# Editing a minibinder against a GNAT family acetyltransferase

The target is a GNAT family acetyltransferase from Bacillales.

Target sequence: MNANIQKEDNRFFINNEEGNMIAEITYISSGDSVITIDHTYVSDSLRGQGIAGKLLENVVQEARSKGYKIVPACSYAKAVFDRKSEYQDLLAK

Starting binder: NNDVDTPAPINAAPKRARDIATIMYKMLPKFNKKQAKVFYIYIEKHKKLREELDENIFDKKKRKKILKEVDKLFKEFKKEVKKASQ

Computed backbone of the complex, before any changes:
Amino acid sequence: MNANIQKEDNRFFINNEEGNMIAEITYISSGDSVITIDHTYVSDSLRGQGIAGKLLENVVQEARSKGYKIVPACSYAKAVFDRKSEYQDLLAK
Amino acid sequence: NNDVDTPAPINAAPKRARDIATIMYKMLPKFNKKQAKVFYIYIEKHKKLREELDENIFDKKKRKKILKEVDKLFKEFKKEVKKASQ
């Protein structure tokens, strides 16, 4: 819940206290206001806390803010986009 | 390159893997049909190695071994794309 999600270019992530990555979602600018979500990782230590969903939510908010469309190319993102109707308007055609 | 072999920080390996994925995806729109087939084969292999890297990120020896495999796979990808350029 209170994970400290950080952002850098095309990436939202969480580091542990030692500065080592324990979760991330990455996306790639793939032309004409389209991003491809290519990777989602959550450490076993964070599993069961909805972290992957919160990371994706940040990407979705970025896409809405910037007018991007999304290609969900990782398994987690594909699964969420298959079931969440409110994300459907963001799918790249 | 450094003049001296410096141990890579633990986050450098995930960064290298991310950079390679970015390069591959940026090449895709320029590919013909044969090259795109190569891309889809190799991006899945790369994804598998990236998952192995994530799961072993705190093991210095495994991290180094997996990163070598990532680099080898990328070299093979570029070779196969060149072969499919017709």

Every structure and every effect on binding here is a computer prediction, with nothing measured.

1. We begin with binder edits I10→L and R50→H, which are predicted to be harmful. R50, in helix 2, forms salt bridges with target E24 and D38, hydrogen-bonds to T26 and rests against H39, while I10, in helix 1, only grazes target N20. The variant has no reliable pose, perhaps because a short, mostly neutral histidine cannot span both acids.

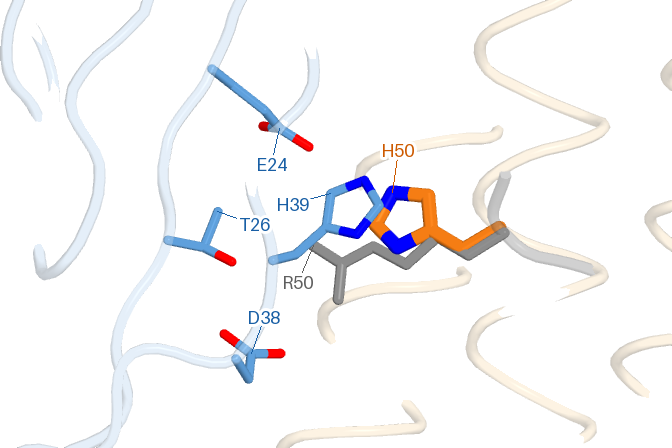
Binder R50→H, overlaid on the earlier pose, with the old side chain gray, the new one orange and target E24, T26, D38 and H39 blue. Here and below, any dashes link polar atoms that lie close in one sampled model; the text goes by what most predictions agree on, which may be fewer bonds.

2. Back on the starting design, P14→F and R18→E in helix 1 have a negative predicted effect. P14 lies against target M21, and R18 pairs with target E24 despite the nearby positive R11. Glutamate would face E24 with a like charge, a plausible problem, though the new contacts are uncertain.

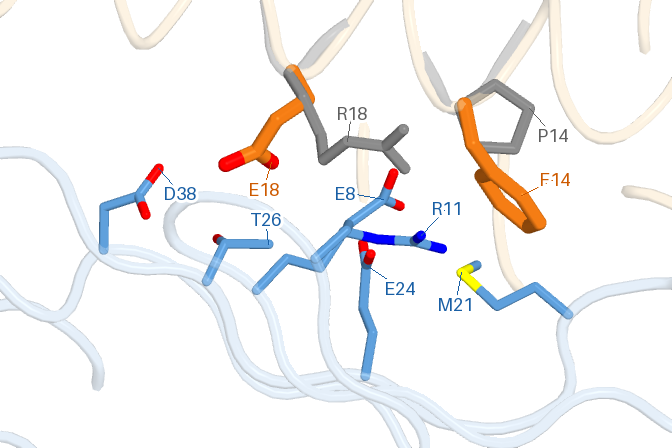
Binder R18→E and P14→F, overlaid on the earlier pose, near target R11, M21 and E24.

3. N11→G and F58→Y are predicted to destabilize the complex. N11, in helix 1, hydrogen-bonds to the backbone of target G19 and M21, and loop residue F58 touches target N20. No clear pose emerges, but glycine lacks a side chain to make those bonds and may loosen the helix.

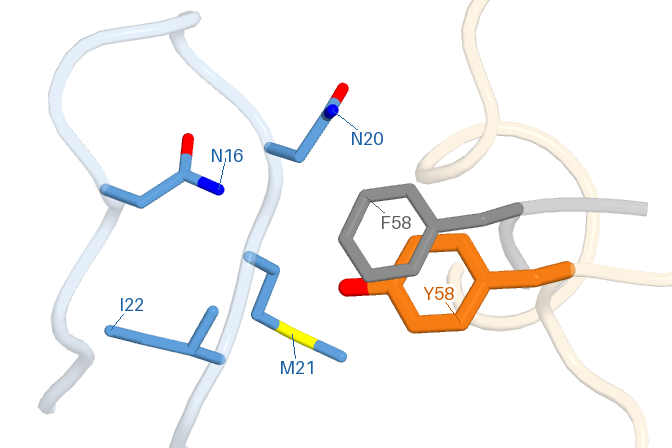
Binder F58→Y near target N20 and M21.

4. Next come I10→T, P14→I and R50→Y, together predicted to be harmful. The binder can no longer be placed with confidence. Tyrosine cannot replace the salt bridges to target E24 and D38, although the edits beside target N20 and M21 may also contribute.

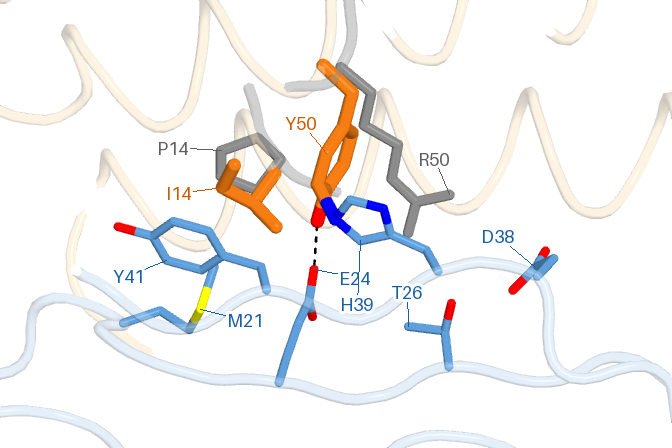
Binder R50→Y and P14→I near target M21, E24, D38 and H39.

5. For R18→Y and I57→W, the predicted effect is negative. Tyrosine gives up the charge that pairs with target E24, while tryptophan enlarges a loop residue that only brushes target M21. Without a dependable pose, we cannot tell which matters more.

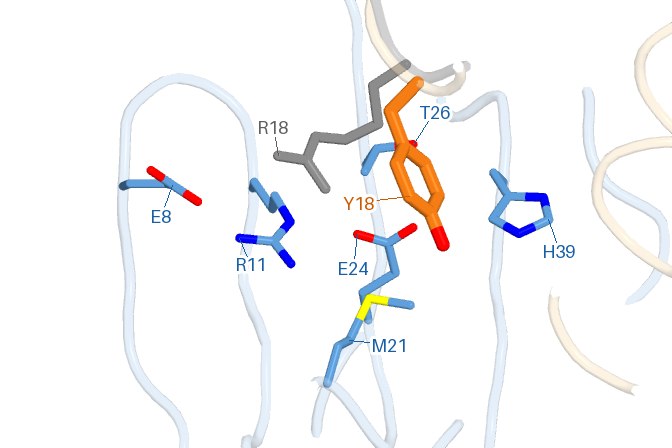
Binder R18→Y, overlaid on the earlier pose, near target R11, E24 and T26.

6. I10→R, A21→I and D54→H are predicted to be harmful as a set. Originally, A21 in helix 1 skims target I28 and D38, I10 skims N20, and D54 in helix 2 engages target H39 and Y41. The variant's placement is uncertain, so the contacts single out no cause.

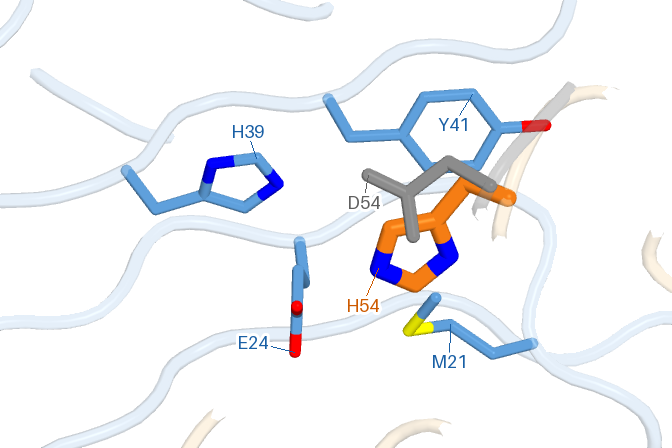
Binder D54→H, overlaid on the earlier pose, near target E24, H39 and Y41.

7. This step takes D54→H alone, and it is predicted to be helpful. Histidine keeps the hydrogen bond to target H39 and the packing against Y41, though a backbone hydrogen bond to Y41 goes. The likely benefit is removing a negative charge beside target E24. This becomes the best design so far, suggesting that the trouble in step 6 involves the other edits.

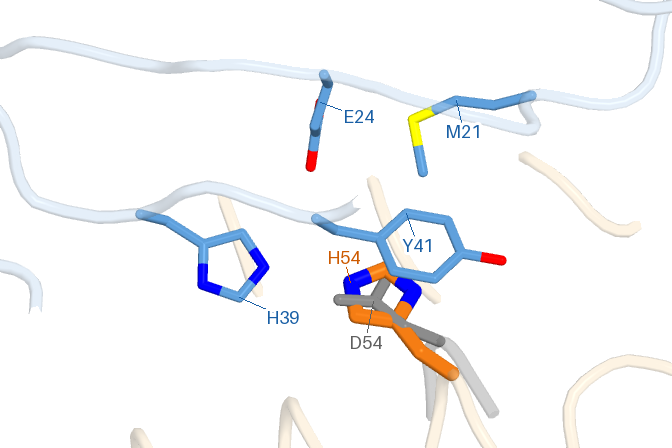
Binder D54→H near target M21, E24, H39 and Y41.

8. With H54 in place, Y25→V is predicted to destabilize the complex strongly. Y25, in helix 1, lies across target I28, T36 and D38, and with valine no convincing pose remains. A small, branched side chain probably cannot cover that stretch of sheet, and it also suits a helix less well.

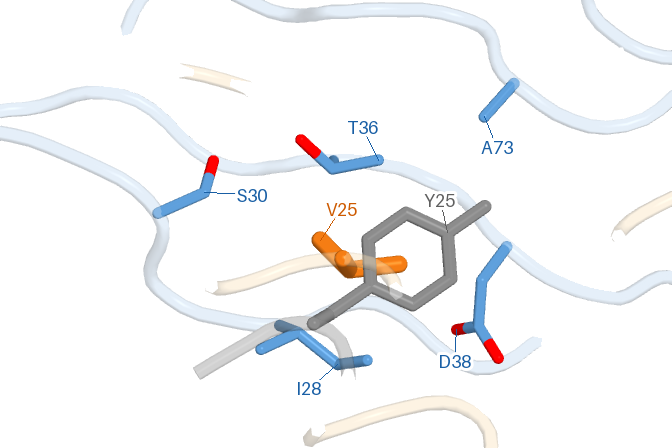
Binder Y25→V near target I28, T36, D38 and A73.

9. R18→F with R50→Q has a strongly negative predicted effect. Both arginines form salt bridges with target E24, and R50 also reaches D38. Neutral replacements leave the pose unresolved, plausibly because this acidic patch loses both partners.

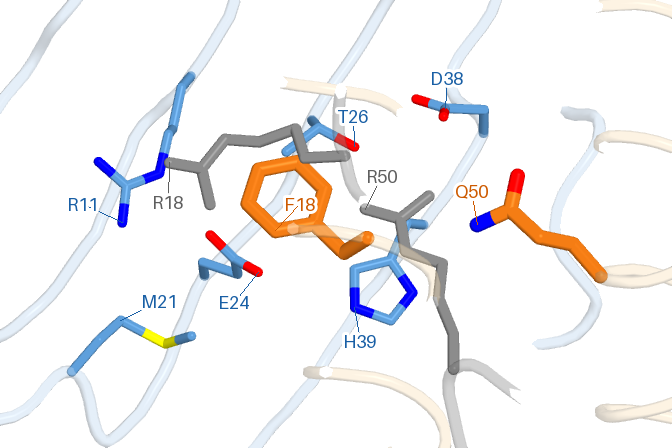
Binder R18→F and R50→Q near target R11, E24, D38 and H39.

10. I10→R, P14→Q and V70→I are predicted to stabilize the complex greatly. R10 hydrogen-bonds to target N20, where isoleucine only packed, and Q14 keeps the contact with target M21. Binder P7 now meets target G19 and N20, while I70, in helix 3, makes no lasting target contact. A better fit to this polar target loop may explain the gain, but no edit is isolated. All three carry forward.

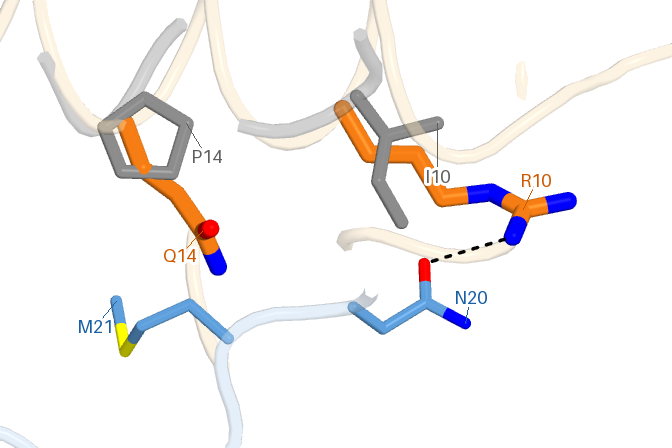
Binder I10→R and P14→Q near target N20 and M21.

11. T22→F, R50→H and H54→Y are predicted to be very harmful against the best design so far. F22, in helix 1, settles against target I28, and Y54 touches target M21, H39 and Y41 and hydrogen-bonds to E24. H50 still meets target H39 but loses both salt bridges. The added contacts apparently cannot make up for that loss.

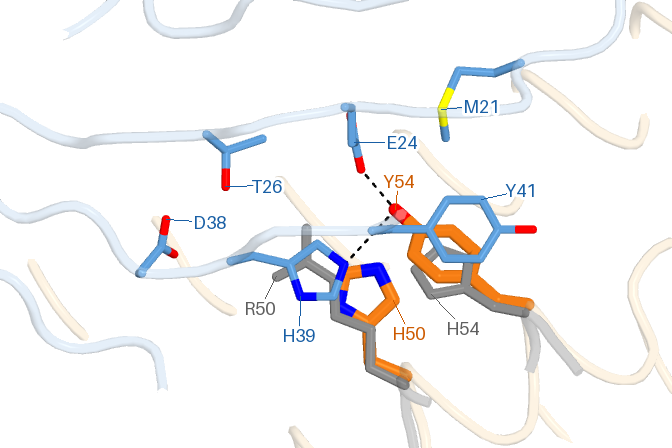
Binder H54→Y and R50→H near target E24, D38, H39 and Y41.

12. The predicted effect of N11→Y and A21→E is strongly negative. Tyrosine is unlikely to reproduce asparagine's bonds to the backbone of target G19 and M21, and glutamate would bring a like charge toward target D38. Both ideas are tentative, since the variant has no trustworthy pose.

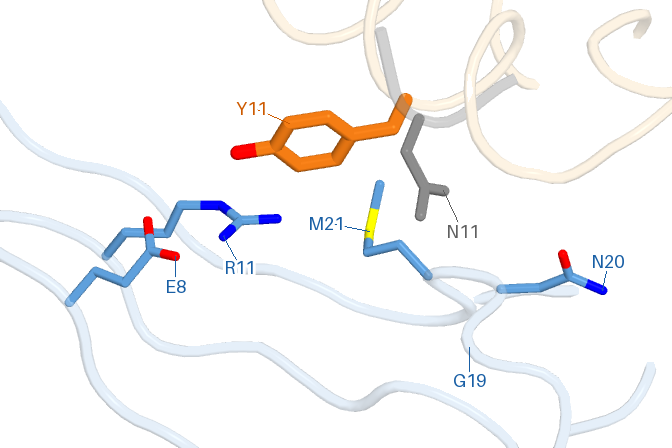
Binder N11→Y near target G19, N20 and M21.

13. F58→N, on its own, is predicted to be harmful. Phenylalanine reaches from the binder's loop to target N20, whereas asparagine holds no consistent contact. The ring seems to supply useful packing, even against a polar partner.

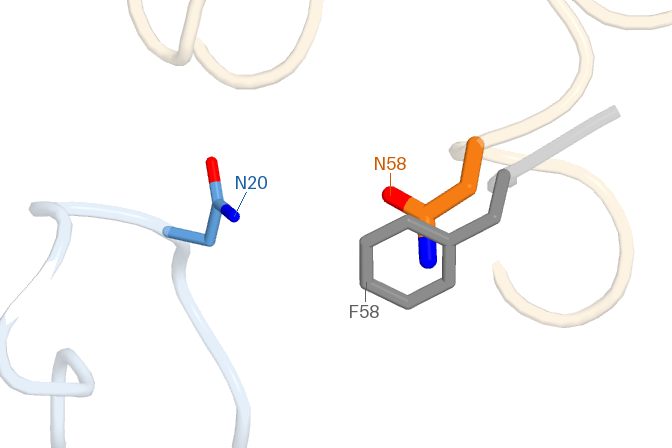
Binder F58→N near target N20.

14. P7→V, A21→R and P29→E, all in helix 1, are predicted to be harmless, with no clear gain. V7 adds target E18 to its contacts with G19 and N20, and E29 only grazes the target. R21 gains a salt bridge to target D38 and a hydrogen bond to T26. Meanwhile, binder R18 and K26 lose their packing against target T26 and I28, respectively, which may offset the gains. These edits are not kept.

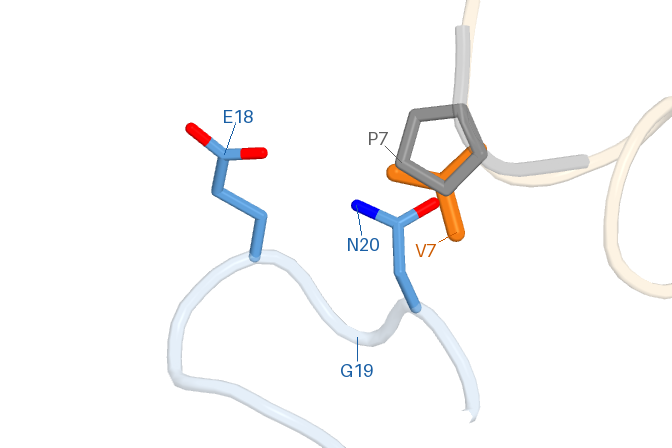
Binder P7→V near target E18, G19 and N20.

15. Y25→W, R50→K and F58→W are predicted to destabilize the complex. Both tryptophans keep their predecessors' packing partners. Lysine holds the salt bridge to target D38 but loses the one to E24 and the hydrogen bond to H39. This hints that arginine's broad, forked tip matters as well as its charge.

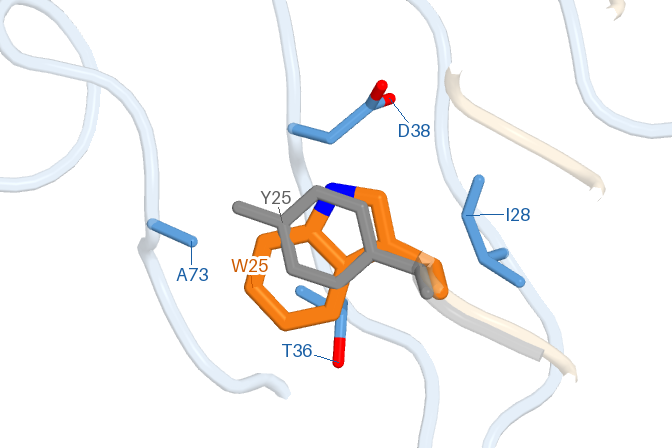
Binder Y25→W near target I28, T36, D38 and A73.

16. With R10→Y and F58→Y, the predicted effect is negative. Y10 trades the hydrogen bond to target N20 for packing against target R11, M21 and E24, and the binder shifts. Y58 gains a hydrogen bond to N20, but binder N11 loses both of its bonds to the target backbone, which may be the greater cost.

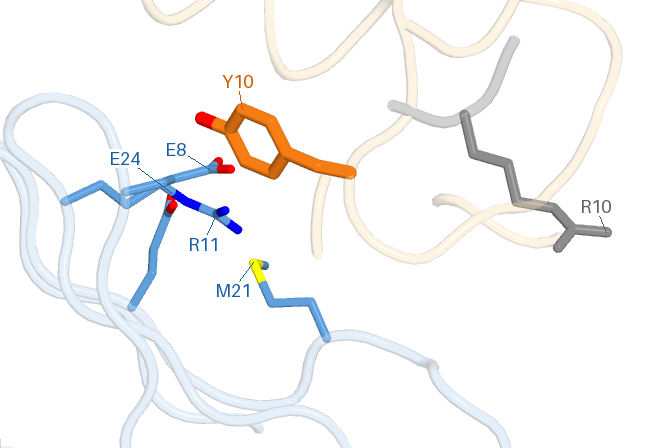
Binder R10→Y, with the old binder overlaid on the new pose, near target R11, M21 and E24.

17. R50→G, alone, is predicted to be very harmful. Glycine removes the side chain that joins target E24, D38 and H39, and no well-defined pose survives. This isolates the importance of R50, although a more flexible helix may add to the cost of the lost contacts.

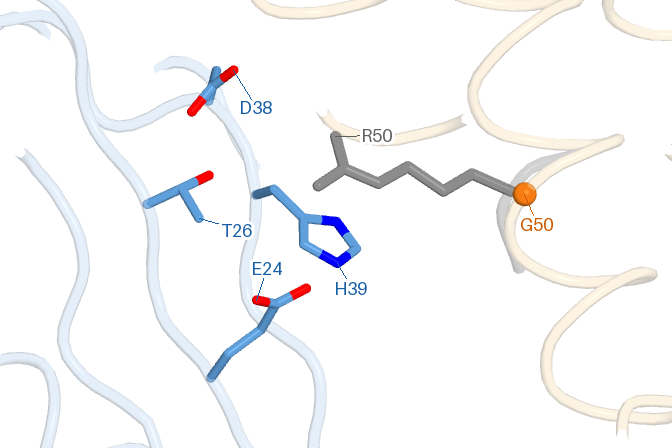
Binder R50→G near target E24, T26, D38 and H39.

18. R10→Q, T22→L and Y25→M have a strongly negative predicted effect. Beforehand, R10 bonds to target N20, T22 brushes I28, and Y25 covers target I28, T36, D38 and A73. The new arrangement is uncertain. Losing the aromatic ring is a reasonable suspect given step 8, but the other edits may share the blame.

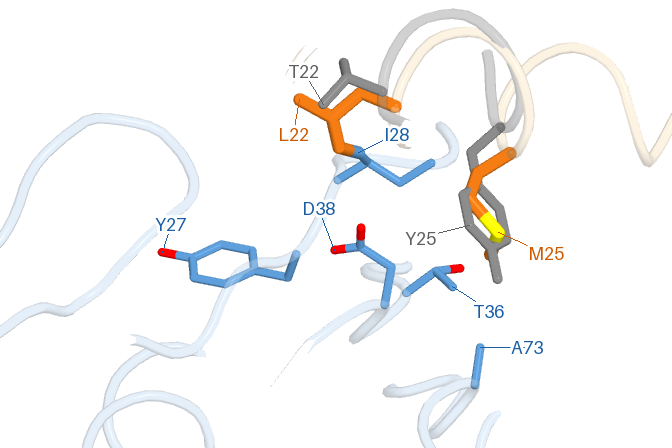
Binder Y25→M and T22→L near target I28, T36, D38 and A73.

19. P9→T and P29→A are predicted to be helpful. P29 only skims target S30, and neither new residue holds a target contact, though binder P7 gains one with target E18. The contacts explain little here. Proline lacks a backbone hydrogen-bond donor, so replacing two may steady helix 1. Both edits are kept.

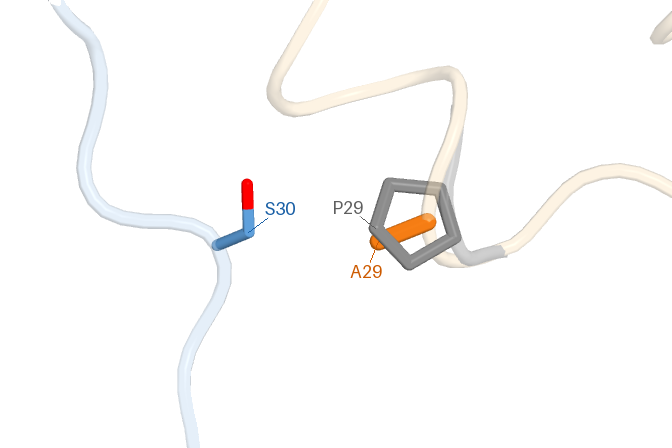
Binder P29→A near target S30.

The design from step 19 is the best overall, with a predicted interface far better than the starting one. It carries P9→T, I10→R, P14→Q, P29→A, D54→H and V70→I.

Final binder: NNDVDTPATRNAAQKRARDIATIMYKMLAKFNKKQAKVFYIYIEKHKKLREELHENIFDKKKRKKILKEIDKLFKEFKKEVKKASQ

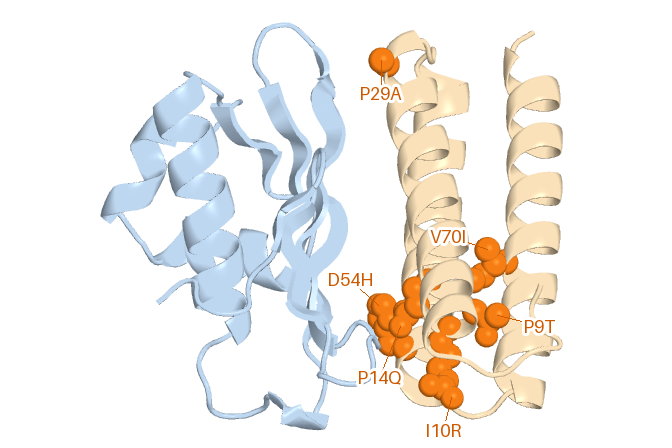
The final complex, with the target pale blue, the binder pale orange and side chains that differ from the start as orange spheres.

So what does this target want? The predictions favor arginine at binder position 50, spanning target E24 and D38, and probably another at 18, which is only ever edited in combination. Nearby, at 54, they prefer histidine to aspartate against target H39 and Y41. They also favor aromatic packing, with tyrosine at 25 across target I28, T36 and D38, and phenylalanine at 58 against N20.

Along the target loop from E18 to M21, the favored design uses binder N11 to bond to the backbone, R10 to bond to N20 and Q14 to lie against M21. Fewer prolines in helix 1 may also help. The predictions argue against placing acids near target E24 and D38, giving up the rings at binder positions 25 and 58, or trading the established salt bridges and backbone bonds for extra bulk.